# Nanobody substitutions against a Planctomycetota peroxiredoxin

Target, a peroxiredoxin from Planctomycetota: MPPVLPDNSRLTPRAEPLAAGEQAPEFTLLDSERQPVSLSQLLERARVVVLSFFPFAFTSVCGKEMTDFTRSRERFAERGAAVVGVSCDSFAALKAWKERDGIAIPLLSDWRRQVCRAYGLWWSELETAGRGTVVVGPGRKVLWASAREPSCALDVEEALAALDAATERR

Starting nanobody, numbered sequentially along the chain: QVQLQESGGGLVQAGGSLRLSCAASGYTDDINIIGWYRQAPGKEREFVAAINTRGRAYYADSVKGRFTISRDNAKNTVYLQMNSLKPEDTAVYYCAAVSRGSTLYDYWGQGTQVTVSS

Predicted starting complex, target first:
């Protein structure tokens, strides 16, 4: 039986990316193995979730980001952070891409574009997710966020430094 | 490949203290971070505290200043000192660990009950 796509239709699009201190919208998306994954489920198994939105599988900037996250996954894990990628590609495309490029982090399919729009990470000209990283802590509180031009891959050192700074805030 | 065994739960009056222990065995060099989650009846499981291999500790806001996580590397044991306990701290406390090849908590203990009476 084909899987039923999770319903995120209650989410409201926003123009601006989420900022630190806001509450990240709840969502459920299929991963590349067609299993439903929700933000709250991830937070039951990780102190912090790093959501990395990207425009397209199989492209060079997106590939650099996902392979950099893959290479650094133990450094995120030792900080109690789970890393998850999100794009508007089909779950089948994401699966093929993970296999081809050895991407070890979970990839979620925002096929209906509802989550990226609710996170303010929308690239209207190509009707896909914008490039951005949102670090989410307990209670779905945004700890740090970085929206970037589509051509600008995230430096994972910046995300790691943000995780460290967020836990040191007084 | 990693086994986690909690101990030290029980019944305590509000304002009191308990110390939970989590003994790790098996392939313990595979642990990247270890800590505690808790689940109250009818609630989702929530993060409490964790400590990584370098000794850096992380706390949920609701317990910061009252709970202290520590480790004894010689005994492969992690401790959660819980002071100034409140009735809302009543829950099953689970020891949990992230392996080096994962970003999610893959190892879980059986849980120990902590009950804080008013």
């Amino acid at each position: 039986m084909p899987p039923v796509l999770p319903d995120n239709s209650r989410l409201t699009p926003r123009a601006e990316p989420l900022a630190a201190g806001e509450q990240a919208p709840e969502f459920t998306l299929l991963d590349s193995e067609r299993q439903p994954v929700s933000l709250s489920q991830l937070l039951e198994r990780a102190r912090v979730v790093v959501l990395s939105f990207f425009p397209f599988a199989f492209t060079s900037v997106c590939g650099k980001e996902m392979t950099d996250f893959t290479r650094s996954r133990e450094r995120f894990a030792e900080r109690g952070a789970a890393v998850v990628g999100v794009s508007c590609d089909s779950f089948a495309a994401l699966k093929a891409w993970k296999e081809r490029d050895g991407i070890a982090i979970p990839l979620l399919s925002d096929w209906r574009r509802q989550v990226c729009r609710a996170y303010g990470l929308w690239w209207s000209e190509l009707e896909t997710a914008g490039r951005g990283t949102v670090v989410v802590g307990p209670g779905r509180k945004v700890l740090w966020a970085s929206a970037r031009e589509p051509s600008c891959a995230l430096d994972v050192e910046e995300a790691l430094a943000a995780l460290d700074a967020a836990t040191e805030r007084r | 490949q990693v086994q986690l065994q909690e101990s030290g739960g029980g019944l305590v009056q509000a304002g009191g203290s308990l110390r939970l222990s989590c003994a790790a065995s098996g392939y313990t060099d595979d642990i990247n971070i270890i800590g505690w989650y808790r689940q109250a009846p009818g609630k989702e499981r929530e993060f409490v505290a964790a400590i990584n291999t370098r000794g850096r500790a992380y706390y949920a806001d609701s317990v910061k200043g009252r709970f202290t996580i520590s480790r004894d590397n010689a005994k492969n044991t992690v401790y959660l000192q819980m002071n100034s306990l409140k009735p809302e701290d009543t829950a099953v406390y689970y020891c949990a660990a992230v392996s080096r090849g994962s970003t999610l908590y893959d190892y879980w203990g059986q849980g120990t009950q902590v009950t804080v009476s008013s």

All structures and binding effects were computed rather than measured, and may not hold in reality.

## Y58D

Y58D, in CDR2, gave a poorer predicted binder than the starting design, which remained the reference. The tyrosine had rested against target R47, R79 and T167, and the mutant could not be placed reliably on the target. Aspartate might seem a good partner for arginines, but it was probably too short to replace the ring's broad packing surface.

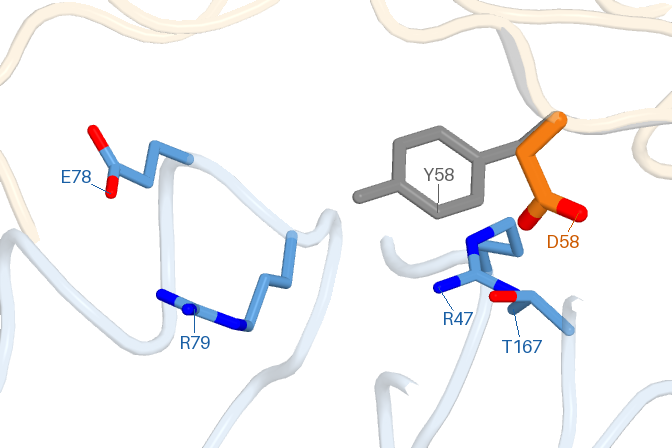
Y58D overlaid on the reference pose, with the old side chain in gray, the new one in orange, and target R47, E78, R79 and T167 in blue. Here and below, any dashes link polar atoms that lie close in one sampled model; the text follows the consensus of the predictions, so the two can differ.

## D106S

The CDR3 mutant D106S was expected to be a weaker binder and was set aside. Binder D106 had formed a salt bridge with target R45, which neutral serine cannot do. That loss may have mattered in this reference, although no dependable model of the mutant complex emerged to confirm it.

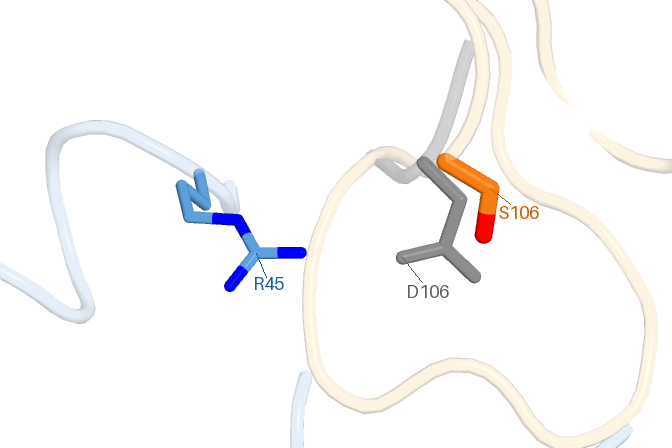
D106S superimposed on the reference pose beside target R45.

## I33L

In CDR1, I33L also made a poorer predicted binder. The isoleucine had lain against target E78 and G80, while the leucine's contacts were uncertain. The two side chains are alike in size and hydrophobicity but branch at different carbons, suggesting that shape mattered here.

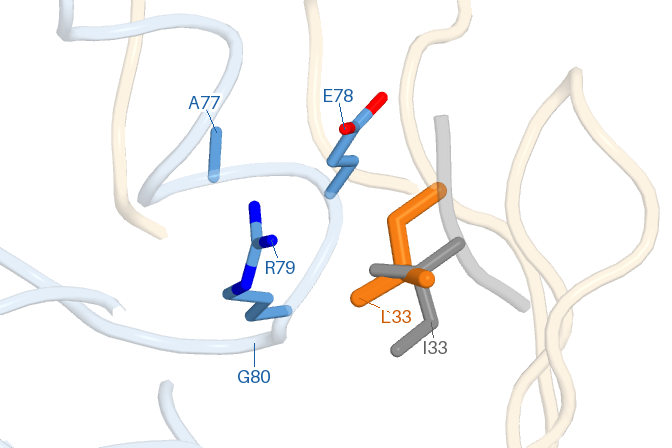
I33L with target A77, E78, R79 and G80.

## G101L

With G101L in CDR3, the nanobody was expected to be a weaker binder. The glycine had only grazed target E74, and the mutant had no well-defined binding position. Adding a side chain may have crowded the loop or restricted a backbone conformation that glycine allowed.

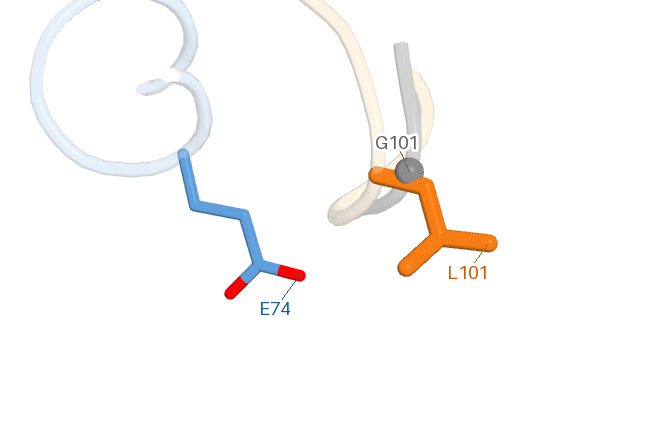
G101L laid over the reference pose near target E74.

## Y58G/T103P

Pairing Y58G in CDR2 with T103P in CDR3 produced a poorer predicted binder, and neither was kept. Binder Y58 had packed against target R47, R79 and T167, and binder T103 against target R73 and A82. Glycine removes the ring and proline constrains the backbone, so either could have been responsible. The modelled complex was too uncertain to show what happened at each site.

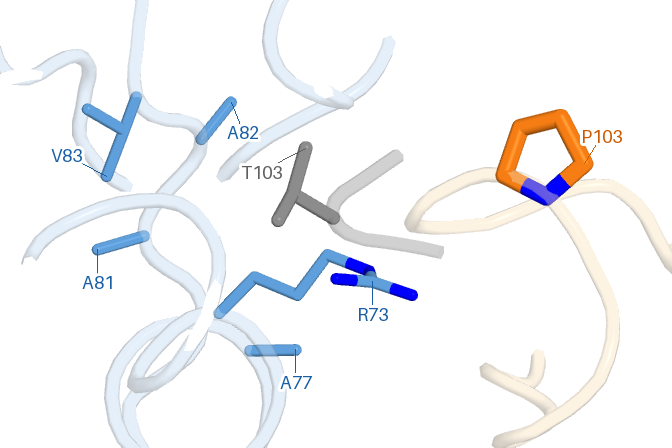
T103P from the double mutant, overlaid on the reference pose with target R73, A77, A81, A82 and V83.

## R54Q

The CDR2 substitution R54Q was expected to yield a weaker binder. The arginine had made a salt bridge with target E78, and no trustworthy arrangement was found with glutamine. Glutamine can donate hydrogen bonds but is shorter and uncharged, so the result was consistent with a need for positive charge opposite this glutamate.

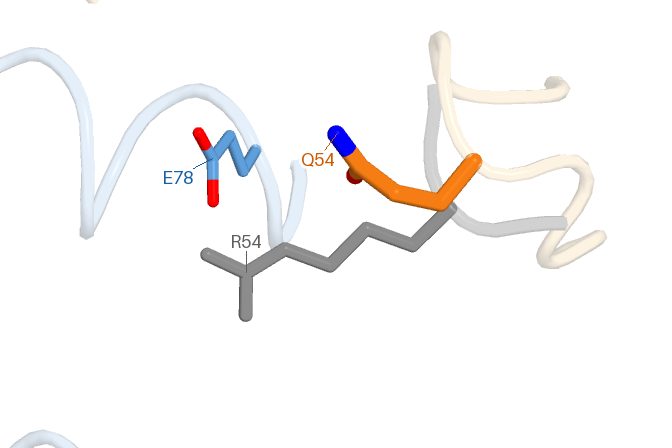
R54Q beside target E78.

## S102D

S102D, in CDR3, was a poorer predicted binder than the reference. The serine had made only marginal contact with target A77, and the mutant's placement was unresolved, so the contacts did not explain the result. An added negative charge may have been unwelcome near the target helix bearing E74 and E78.

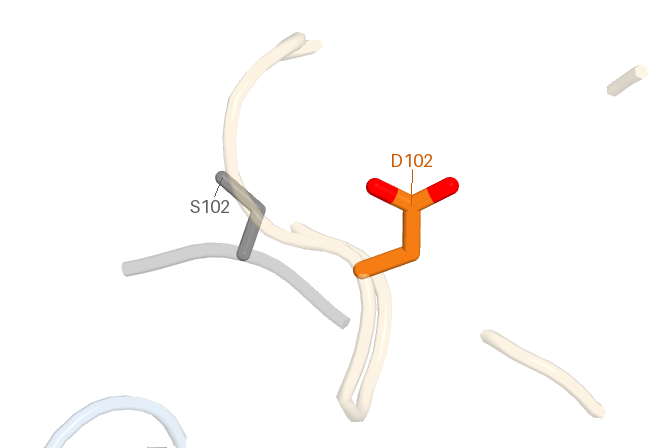
S102D overlaid on the reference pose, with no target residue near enough to draw.

## L104E

A weaker binder was also expected from L104E in CDR3. The leucine had packed against target R45 and A82. Glutamate could in principle pair with that arginine, but no reliable complex supported such a pairing. The likelier reading was that this patch suited a nonpolar side chain and made a charge costly to bury.

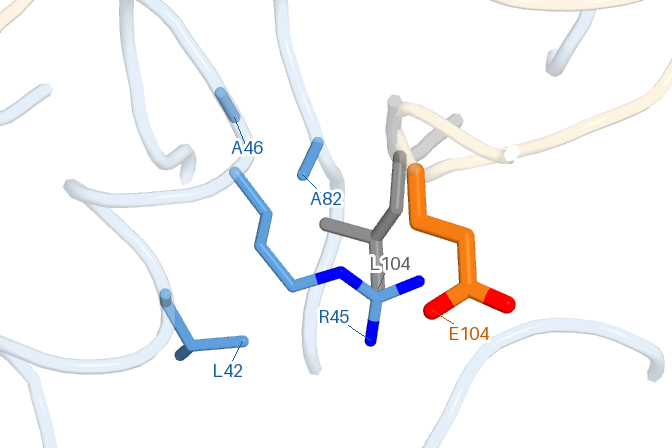
L104E superimposed on the reference pose among target L42, R45, A46 and A82.

## R100L

R100L made CDR3 less basic and the nanobody a poorer predicted binder. The arginine had both leaned on target E74 and formed a salt bridge with it. Leucine offers nothing to a carboxylate, which may account for the result, though its own contacts could not be established.

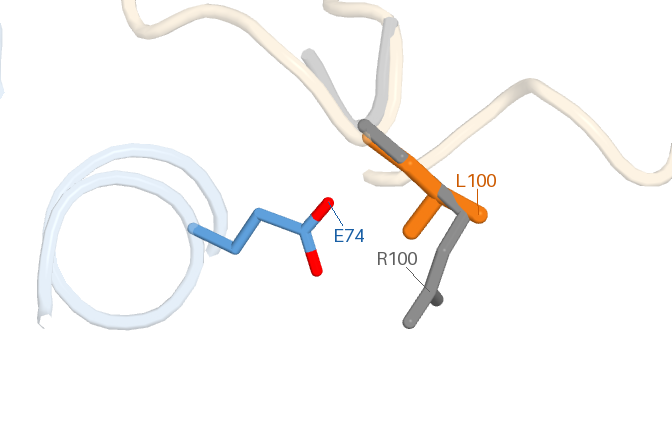
R100L laid over the reference pose next to target E74.

## Y58Q

The CDR2 mutant Y58Q was expected to be a weaker binder. Its position on the target was uncertain, whereas the tyrosine had sat against target R47, R79 and T167. Glutamine is neutral and longer than aspartate, so the two results together pointed to loss of the ring more than to an unsuitable charge.

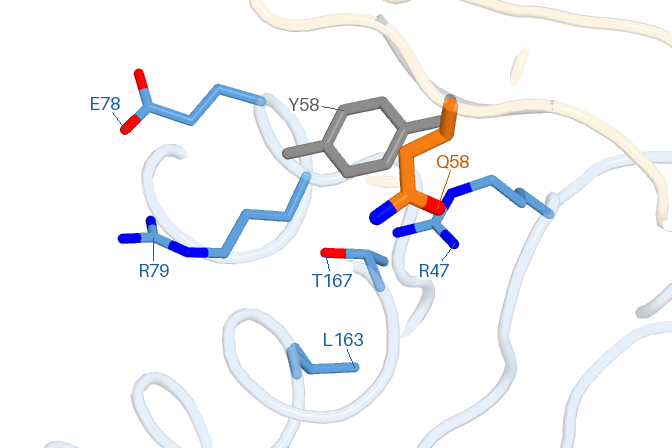
Y58Q overlaid on the reference pose with target R47, E78, R79, L163 and T167.

## R56Y

R56Y, also in CDR2, led to a poorer predicted binder. The arginine had formed salt bridges with target D164 and E168, packed against E168, and hydrogen-bonded to T167 and the D164 backbone. The mutant gave no convincing complex. A rigid, neutral ring probably could not reproduce that polar network on the acidic stretch near the target's C-terminus.

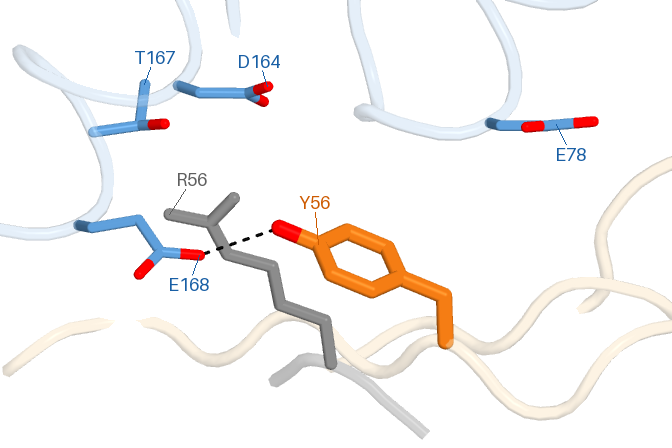
R56Y with target E78, D164, T167 and E168.

## Y58G

On its own, Y58G was expected to give a weaker binder, leaving the starting design as the reference. Glycine had no side chain to lay against target R47, R79 and T167, and the binding geometry became unclear. Removing this CDR2 ring was therefore enough to hurt the prediction, and the separate effect of T103P remained unknown.

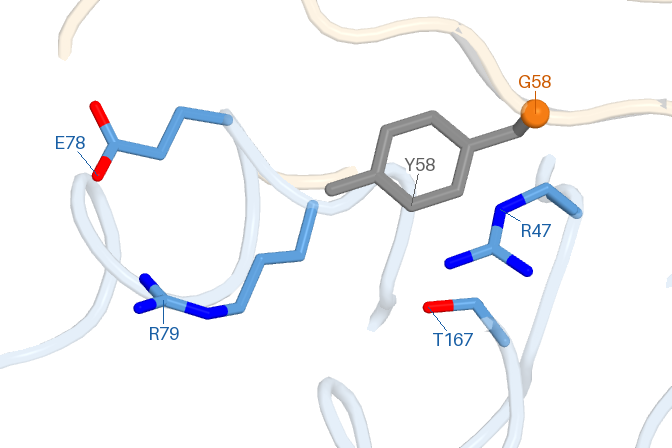
Y58G superimposed on the reference pose with target R47, E78, R79 and T167.

## Y105F

Y105F, in CDR3, was a far better predicted binder and became the reference. Like the tyrosine, the phenylalanine packed against target R45 and A46 and made a backbone-to-backbone hydrogen bond with R45. A further hydrogen bond, from its backbone to that arginine's side chain, disappeared.

These contacts did not explain so large a gain. The substitution removed only a hydroxyl, for which no hydrogen bond to the target had been seen. One possibility was that phenylalanine preserved the packing while avoiding the cost of stripping water from that group.

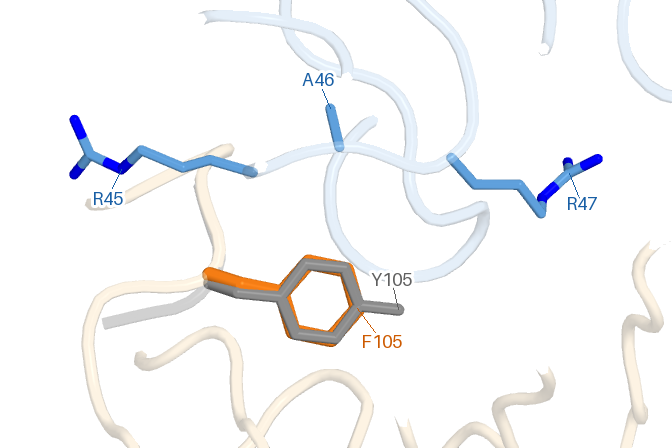
Y105F against target R45, A46 and R47.

## G101D

Added to the Y105F reference, G101D in CDR3 was expected to make a weaker binder and was dropped. In this reference the glycine backbone hydrogen-bonded to target E74, whereas the aspartate merely brushed target R73. Binder N32 also lost its hydrogen bond to E74.

Binder I33 gained packing against target E78, and binder R100 a salt bridge with target E74, but these did not compensate. Since leucine had also fared poorly at position 101, glycine's small size or backbone freedom seemed important, with charge repulsion a possible extra penalty for aspartate.

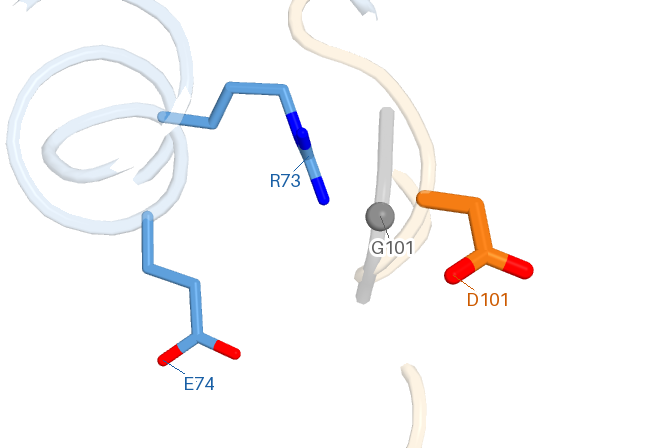
G101D near target R73 and E74.

## N52T/S102R

The combination of N52T in CDR2 and S102R in CDR3 was a far poorer predicted binder than the Y105F reference, which was retained. Binder N52 had packed against target E78 and hydrogen-bonded to its backbone, while binder S102 had scarcely reached target A77. The mutant could not be positioned with any certainty. Threonine may have been too short for that hydrogen bond, or arginine too bulky for the loop, but neither substitution was tested alone.

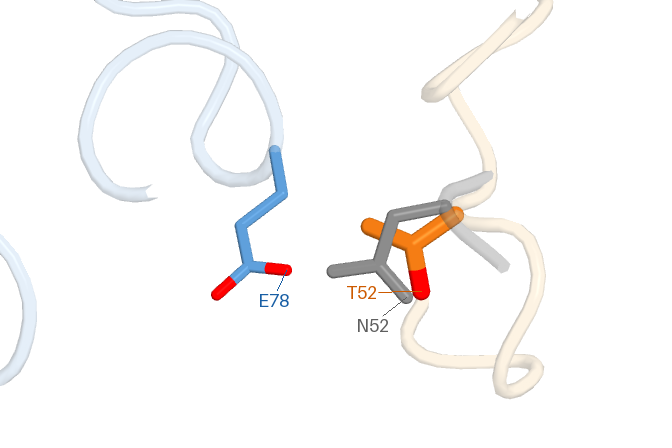
N52T from the double mutant, laid over the reference pose beside target E78.

## L104F

With L104F in CDR3, the nanobody was expected to be a stronger binder, making L104F/Y105F the reference. The phenylalanine kept the leucine's contacts with target R45 and A82 and extended to target L42 and P106. The larger ring appeared to cover this mostly nonpolar patch more fully, an interpretation that also fitted the poorer result with glutamate.

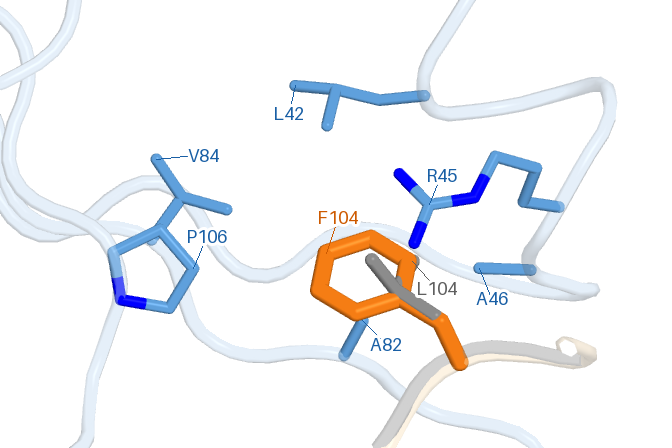
L104F among target L42, R45, A46, A82, V84 and P106.

## I33V/T103V

I33V in CDR1 together with T103V in CDR3 was expected to give a much weaker binder, so the reference stayed L104F/Y105F. At binder position 33, packing shifted from target G80 to E78. Binder V103 met target R73 and A82 just as the threonine had.

Elsewhere, binder N32 lost its hydrogen bond to target E74 and its contact with A77, settling against E78 instead. Binder Y37 lost its hydrogen bond to the backbone of target R47. This suggested that small side-chain changes had shifted the wider interface, although the effect could not be assigned to either substitution.

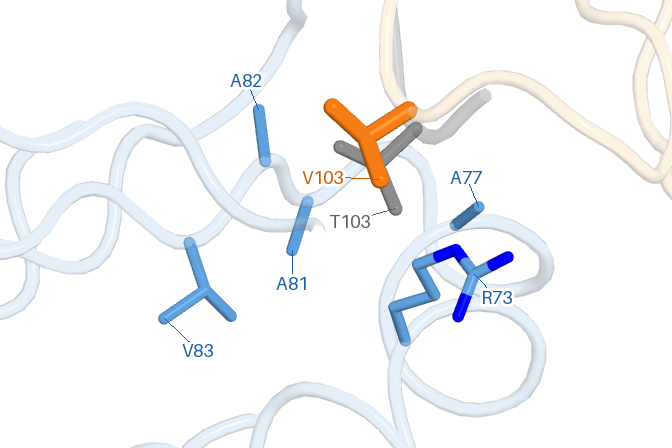
T103V from the double mutant, with target R73, A77, A81, A82 and V83.

## V98I/S102A

The CDR3 double mutant V98I/S102A was a better predicted binder, and both substitutions were carried forward. The valine had only skimmed target A77, but the longer isoleucine packed against A77 and G80. Binder A102, like the serine, had little contact with target A77. Binder T103 exchanged target R73 for P106, and binder D106 lost its salt bridge with target R45. The added packing at position 98 was a plausible source of the gain, but no mutant separated it from S102A.

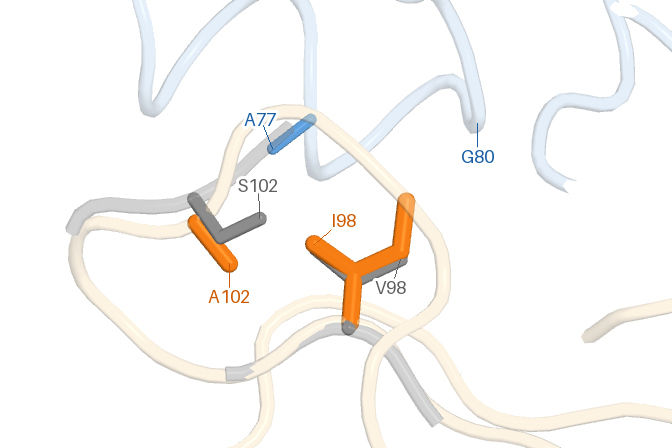
V98I/S102A with target A77 and G80.

## V98I/S102A/L104F/Y105F

The best design overall combined these four CDR3 substitutions. It was expected to be a far stronger binder than the starting nanobody, and its interface was modelled with confidence.

Final sequence: QVQLQESGGGLVQAGGSLRLSCAASGYTDDINIIGWYRQAPGKEREFVAAINTRGRAYYADSVKGRFTISRDNAKNTVYLQMNSLKPEDTAVYYCAAISRGATFFDYWGQGTQVTVSS

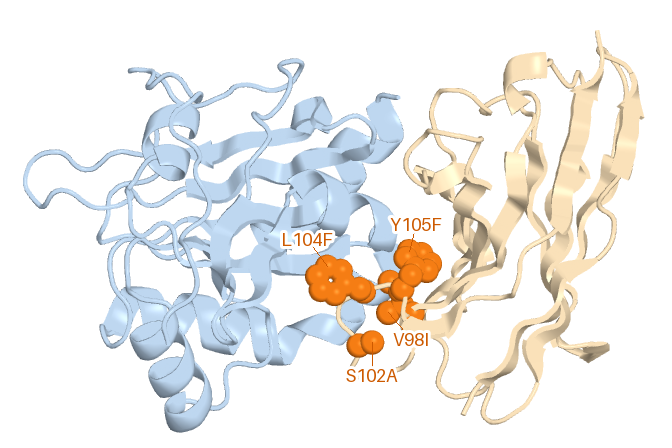
The whole final complex, with the target in pale blue, the binder in pale orange and the side chains of V98I/S102A/L104F/Y105F as orange spheres.

For this target, the predictions favored nonpolar packing from CDR3. The clearest evidence was for phenylalanine at binder position 105, against target R45 and A46, and at 104, against target L42, R45, A82 and P106. Isoleucine at 98, over target A77 and G80, was supported only in combination with alanine at 102. Glycine was preferred at 101, where its backbone bonded to target E74.

In the other loops, the predictions favored keeping binder I33 against target E78 and G80, and the aromatic Y58 against target R47, R79 and T167. They also favored arginines at 54 and 56, which ended in salt bridges with target E78 and E168 respectively. Binder N32, Y37 and N52 supplied hydrogen bonds and T103 added packing, but none was varied alone. Binder R100 and D106 were preferred to their replacements in the starting design, yet their salt bridges were absent from the final model, so their importance there was uncertain.

The predictions disfavored acidic side chains at binder positions 58, 101, 102 and 104, loss of the ring at 58, neutral replacements for the CDR2 arginines, and added bulk at 101. Even conservative changes at 33 called for caution, since leucine alone and valine alongside T103V both gave poorer predicted binders.